The target, a Streptomyces deazaflavin-dependent oxidoreductase of the nitroreductase family: MFGRRVLLLHHEGRATGLDLSVALEVVAYDREGGSWTLASGFGPKADWYQNLRMTPTTVVQSGSRHFAVTAHFLTAEEGGEAMVRYAAARPRTARRLCSFMGFATDGSPDAYRRVGCEIPFVRLDAGPGQLLP

The starting binder, a nanobody: EVQLLESGGGEVQPGGSLRLSCAASGFTFGYSADSWYRQAPGKQREWVSTIGFNGRINYAESVKGRFTISRDNAKNTLYLQMSSLRAEDTAVYYCAKIFPLEGFFEEDFEDYWGQGTLVTVKP

This is the structural model for those sequences.
């Protein structure tokens, strides 16, 4: 919540059509703009990420409320900037992420930008008229 | 409980080679990053090399071209092949494994460290 925000993301199995769900950390939250940003920290092969690319409209749950969202997949440049902002807010986690991915990091924004260019980020935009919590 | 045990340290002449091993036990299968660090007497612990969860390899500049990191997932063993050793490589070498516990993008990583193995490069 104040330090960590989590969403329940519904996603459709790309081979099966089944309704699946996964709990994911919100990397960035834009209440005014009506969006949540998620990241596939384990890379583009994660099932939820691949499923969402095939069916990019879905529902997320935040607390007790459900929101219809459309996924927008960030470019490498946008991902780099998202990581720079995340690292500024969560410097210990960002350093551990770099180590986990095998990047050398000196803690600089440029180092984090390079890492972010390789992370698949997804912005989930809420539909018109939805009030975000 | 995860335990890491380094081996392969010893004394060598300048220009010599050693191969360090780090055997992991008590390990539940999952994604991890595997690293070597070293600490010379009177100095801070220094990062040497890492294999990330996705296989990406990186080295500290001071060892690039001389050291090779590798791992054998079937044997749960991490290796460091050291060659062209210099006096400044003298240190206790540690292996480490880093796992995410929950929530990849937060401070929920867990570190496991070995006890270290001493490498001495004679003057």
């Amino acid at each position: 919540m104040f330090g960590r925000r989590v969403l329940l993301l519904h996603h459709e199995g790309r081979a099966t059509g089944l309704d699946l769900s996964v709990a994911l950390e919100v990397v960035a939250y834009d209440r005014e703009g009506g969006s949540w940003t998620l990241a596939s920290g384990f890379g583009p092969k994660a099932d939820w990420y691949q499923n969402l690319r095939m069916t990019p409209t879905t529902v997320v749950q935040s607390g007790s409320r459900h929101f219809a969202v459309t996924a927008h997949f960030l470019t490498a440049e946008e991902g780099g900037e998202a990581m720079v902002r995340y690292a500024a807010a969560r410097p210990r986690t960002a350093r551990r992420l770099c180590s986990f991915m095998g990047f050398a990091t000196d803690g600089s924004p440029d180092a984090y930008r390079r890492v972010g260019c390789e992370i698949p980020f997804v912005r989930l935009d809420a539909g018109p008229g939805q009030l975000l919590p | 409980e995860v335990q890491l045990l380094e081996s392969g340290g010893g004394e060598v002449q300048p220009g010599g080679s050693l191969r360090l091993s780090c055997a992991a036990s008590g390990f539940t299968f999952g994604y991890s990053a595997d690293s070597w660090y070293r600490q010379a007497p009177g100095k801070q612990r220094e990062w040497v090399s890492t294999i990330g969860f996705n296989g990406r390899i990186n080295y500290a500049e001071s060892v690039k071209g001389r050291f090779t990191i590798s791992r054998d997932n079937a044997k749960n063993t991490l290796y460091l092949q050291m060659s062209s050793l210099r006096a400044e490589d003298t240190a206790v070498y540690y292996c480490a494994k880093i796992f995410p516990l929950e929530g990849f993008f937060e401070e929920d990583f867990e570190d496991y460290w070995g006890q270290g193995t001493l490498v001495t490069v004679k003057p």

Residues are numbered sequentially along each chain, not by an antibody scheme, and all substitutions are in the binder. Every structure and effect on binding was computed, not measured.

The site centered on a hydrophobic patch formed by target L97, F100 and M101 in a helix and F42 in a loop. The starting binder covered it with Y31 and A33 from CDR1, F53 from CDR2, and P100, F104, F105 and F109 from CDR3. Salt bridges joined binder R56 to target E118 and binder D111 to target R96.

## Variant 1: D108S

The thing to know about D108S is that it weakened the predicted interaction relative to the starting design. Binder D108, in CDR3, had no steady target partner, yet with serine the binder could not be placed confidently. The contacts did not explain the loss.

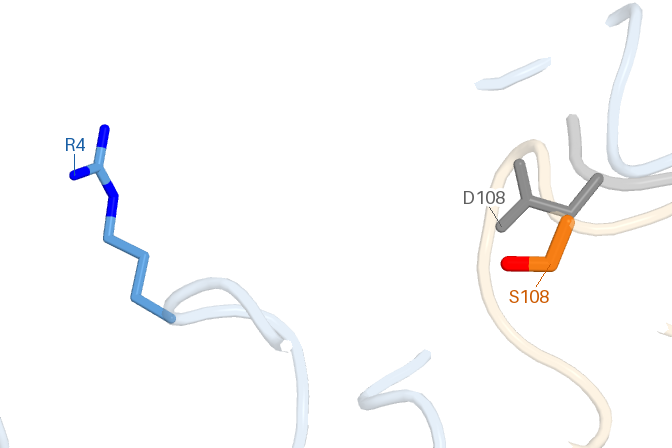
D108S near target R4, with the old side chain gray, the new one orange and the target blue. Each close-up shows one of several predicted models, with close polar atoms joined by dashes; the text follows the consensus of the predictions, so the two can differ.

## Variant 2: S32I

The predicted affinity of S32I came out far behind the current lead, still the starting design. Binder S32 in CDR1 had only grazed target F100, and isoleucine gave no reliable pose. A larger, branched side chain may have crowded the loop.

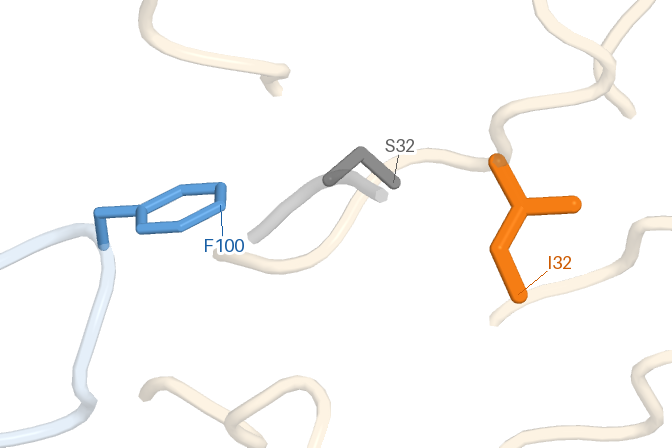
S32I laid onto the earlier pose, beside target F100.

## Variant 3: R56S and D111R

In brief, the prediction for R56S with D111R was much worse. Binder R56 in CDR2 had rested against target G102 and F103 while pairing with E118, and binder D111 in CDR3 had paired with target R96. No dependable pose emerged. Removing one charge and reversing the other probably cost both salt bridges, but their effects were not separated.

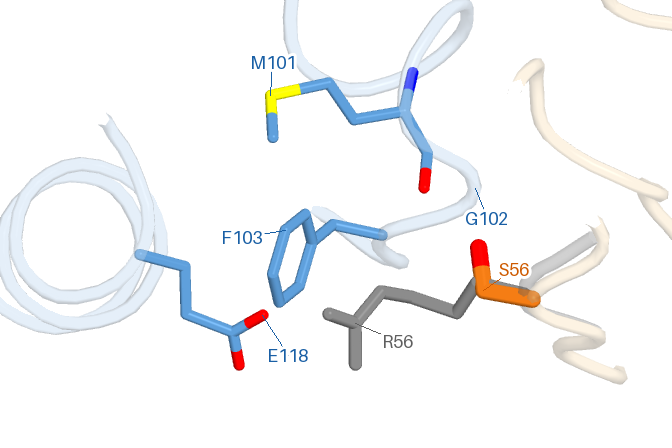
R56S laid onto the earlier pose, with target M101, G102, F103 and E118.

## Variant 4: G52A and G103L

Together, G52A and G103L weakened the modelled interaction. Binder A52 in CDR2 remained marginal, while binder position 103 in CDR3 went from brushing target R4 to lying against R96 and L97. The pose shifted, and despite new contacts elsewhere, binder R56 lost target F103 and E118. That loss may have outweighed the added packing.

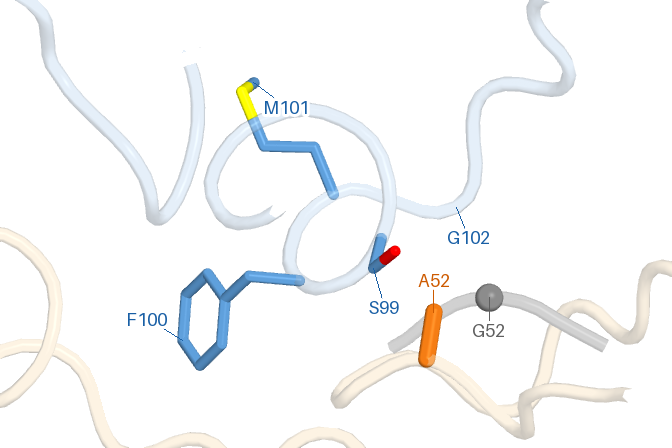
G52A beside target S99, F100, M101 and G102.

## Variant 5: F104K

Set against the current lead, F104K came out behind in predicted affinity. Binder F104 in CDR3 had nestled among target G41, F42, L97 and F100, and lysine left the pose uncertain. A charged side chain presumably suited this nonpolar surface poorly.

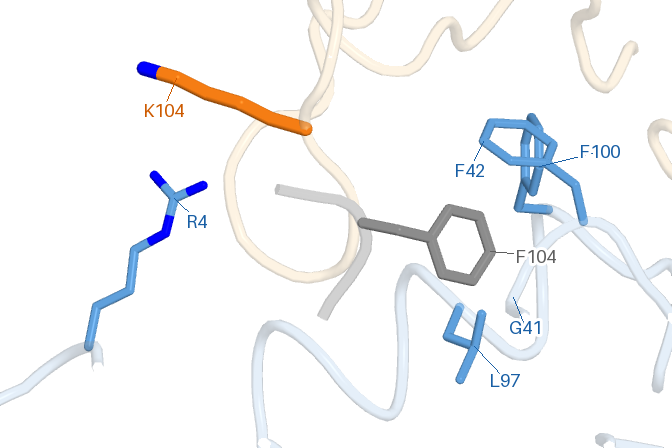
F104K laid onto the earlier pose, with target G41, F42, L97 and F100.

## Variant 6: N54Q and R56Y

The computed verdict on N54Q with R56Y, both in CDR2, was much worse. Binder N54 had only skimmed target M101, whereas binder R56 had made a salt bridge that tyrosine cannot. That made R56Y the likelier cause, although the variant had no trustworthy pose and neither substitution was tested alone.

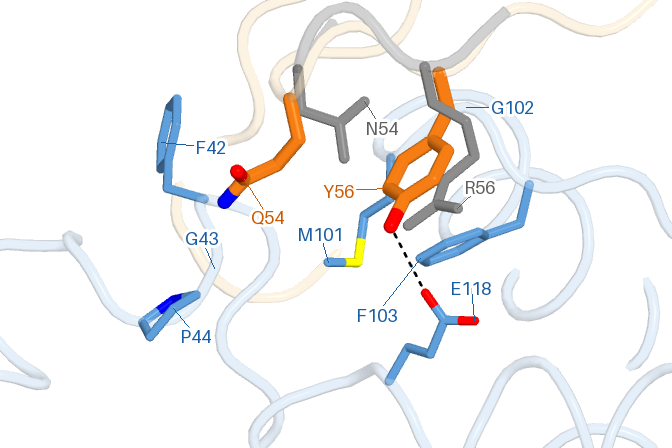
R56Y and N54Q with target F42, M101, G102, F103 and E118.

## Variant 7: R56V and I98V

Combining R56V with I98V greatly weakened the predicted interaction. Binder I98, at the start of CDR3, had lightly touched target R96, S99 and F100. Valine at binder position 56 lacked the reach and charge to engage target E118, a plausible reason why no convincing pose was found.

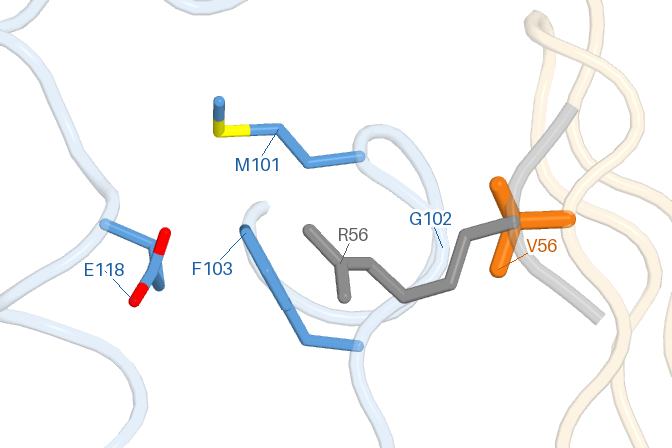
R56V with target M101, G102, F103 and E118.

## Variant 8: I98V

The predicted affinity of I98V alone came out ahead, making it the current lead. Valine, one carbon smaller, kept faint contact with target R96 and F100 and dropped S99, which did not explain the gain. The result did point to R56V as the damaging half of variant 7.

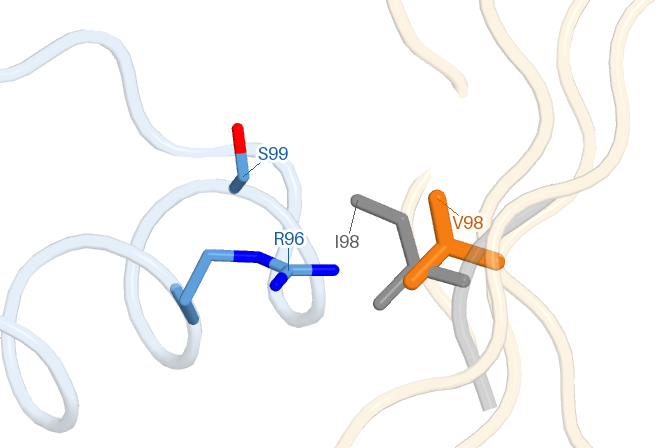
I98V beside target R96 and S99.

## Variant 9: F105P

F105P, in short, was predicted to be far worse than the current lead. Binder F105 in CDR3 had sat against target V27, A39, Y86, L97, I119 and F121. With proline, the binder could not be positioned reliably. Proline removes the aromatic ring and restricts the backbone, and either could have unsettled this arrangement.

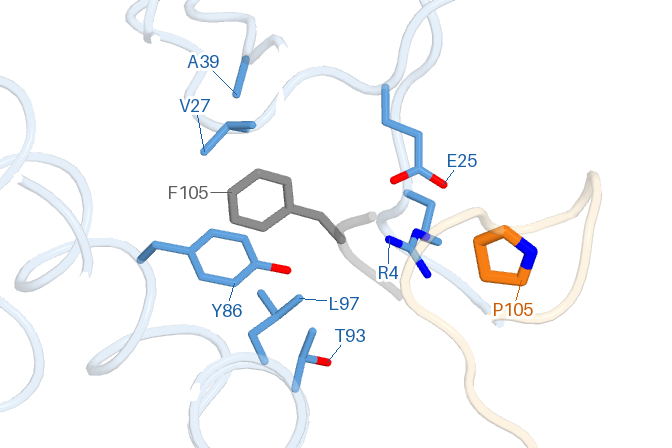
F105P laid onto the earlier pose, with target V27, A39, Y86 and L97.

## Variant 10: Y31P and D111E

Y31P with D111E weakened the computed interaction. Binder P31 kept tyrosine's contact with target F42, and the longer binder E111 formed salt bridges with target R95 as well as R96. However, the pose moved, and binder F104 lost target G41, F42 and L97. The extra charge pairing apparently did not repay the lost packing.

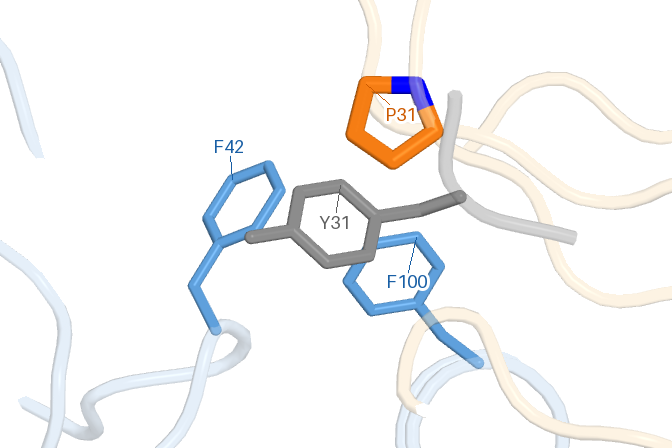
Y31P beside target F42 and F100.

## Variant 11: F53Y and N58I

With F53Y and N58I, both in CDR2, predicted affinity fell far behind the current lead. Binder Y53 retained the packing against target F42, F100 and M101 and the backbone hydrogen bond to F100. Binder position 58 went from light contact to packing against target G102 and A104, while binder P100 lost target F42. Burying a hydroxyl or losing an amide might have been costly, but the contacts did not account for so large a drop.

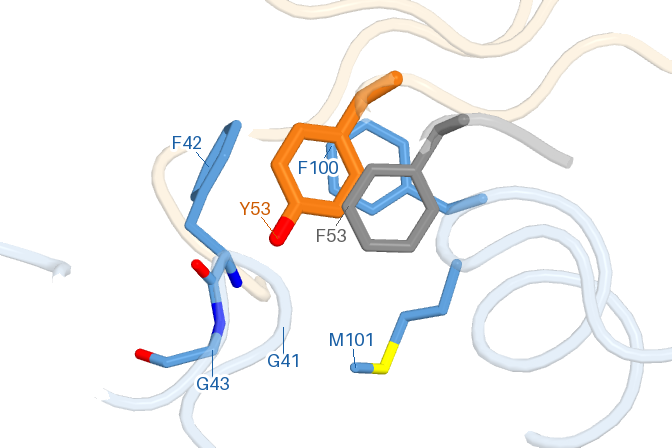
F53Y among target F42, F100 and M101.

## Variant 12: Y31P

In a word, the prediction for Y31P alone was neutral, and the current lead stayed. Proline met target F42 as tyrosine had, so the aromatic ring seemed dispensable in this pose. This implicated D111E in variant 10, alone or through the combination.

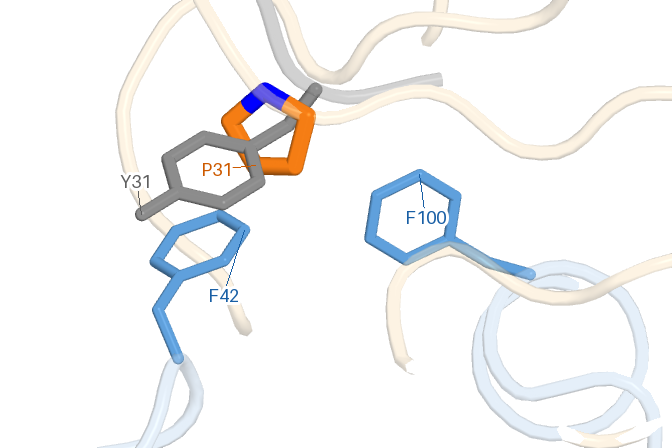
Y31P with target F42 and F100.

## Variant 13: A33G and F105P

A33G with F105P strengthened the predicted interaction, and both joined I98V in the current lead. Binder A33 had pressed on target F100, whereas glycine only brushed S99 and F100. The pose shifted: binder P105 settled on target V6, A23 and L24, away from the surface phenylalanine had used, and binder F104 left target G41, F42 and L97. Binder Y31 gained target F100, and binder T50 gained target S99 and G102.

This variant differed from variant 9 only by A33G, so removing one methyl group may have allowed a pose that suited proline. A33G was never tested alone.

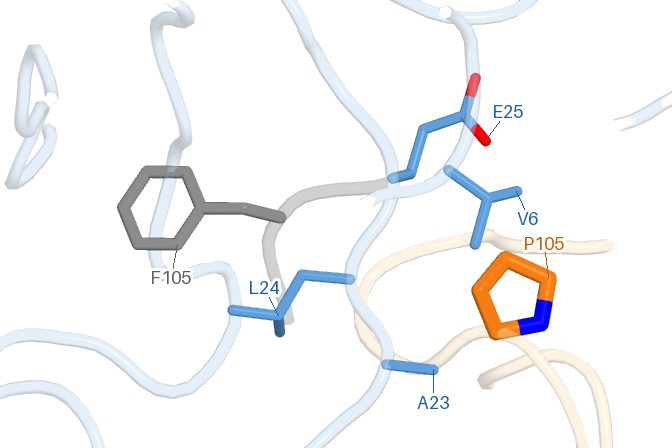
F105P with the old binder laid onto the new pose, beside target V6, A23, L24 and E25.

## Variant 14: E107G and D108S

The modelled affinity of E107G with D108S came out ahead, and both CDR3 substitutions were carried forward. Binder E107 had contacted target L24 and S40 and hydrogen bonded to G41 and W48, while glycine merely grazed target E25. Neighboring binder E106 gained packing against target L24 and F42.

Binder D108 had lain close to the like-charged target E25, and serine made a hydrogen bond to it instead. This could explain the contrast with variant 1, where the starting pose offered no such repulsion to relieve, although E107G may share the credit.

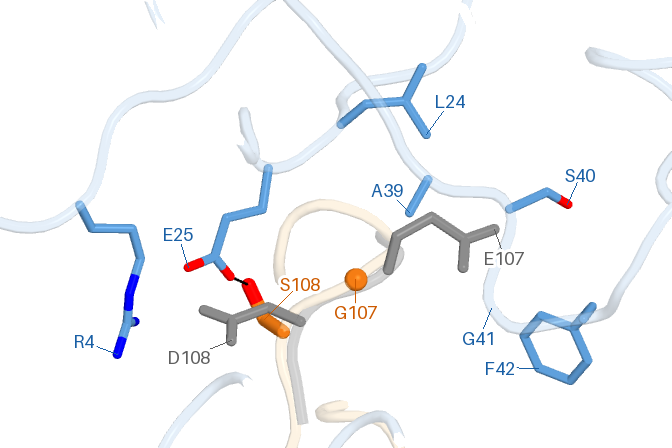
E107G and D108S with target L24, E25, S40, G41 and F42.

## Variant 15: S32V and I51S

Summed up, S32V with I51S was predicted to be much worse. Binder position 32 still only skimmed target F100, and binder position 51 in CDR2 kept a light touch on target G102 but not S99. Binder framework residue W47 lost target D106. These small changes suggested a cost within the nanobody, perhaps crowding in CDR1 or lost support beneath CDR2.

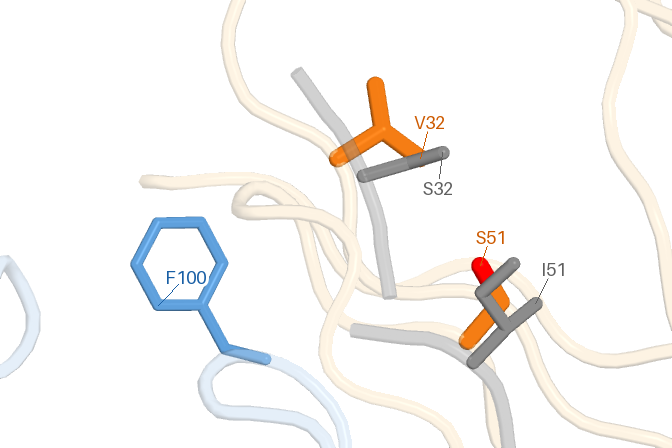
S32V and I51S with target F100.

## What the target wants

The best design was variant 14, carrying A33G, I98V, F105P, E107G and D108S. It had a confidently modelled interface and was predicted to bind far better than the start.

Its sequence: EVQLLESGGGEVQPGGSLRLSCAASGFTFGYSGDSWYRQAPGKQREWVSTIGFNGRINYAESVKGRFTISRDNAKNTLYLQMSSLRAEDTAVYYCAKVFPLEGFPEGSFEDYWGQGTLVTVKP

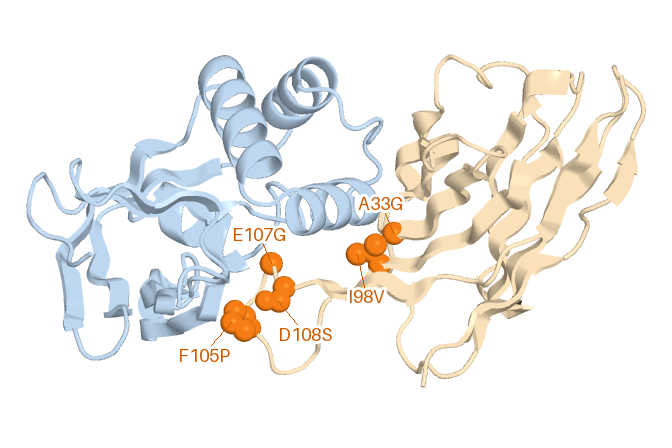
The final complex, with the target pale blue, the binder pale orange and side chains that differ from the start as orange spheres.

The predictions favored hydrophobic cover around target F100, supplied by binder Y31, F53, P100 and F109. They favored arginine at binder position 56, against target M101 to F103, and aspartate at 111, paired with target R95 and R96, with binder V98 nearby. Binder W47, T50 and N58 extended the interface along target S99 to D106.

In the final pose, the favored binder combined G33 with P105, and G107 with a small, neutral hydrogen-bonding residue at 108. Binder E106 formed backbone hydrogen bonds with target A23 and E25.

The predictions disfavored variants that replaced binder R56 or D111, put a branched side chain at 32, placed lysine at 104, or paired F53Y with N58I or G52A with G103L, though much of this evidence came from double substitutions. F105P and D108S were disfavored alone and favored only in combination with other changes.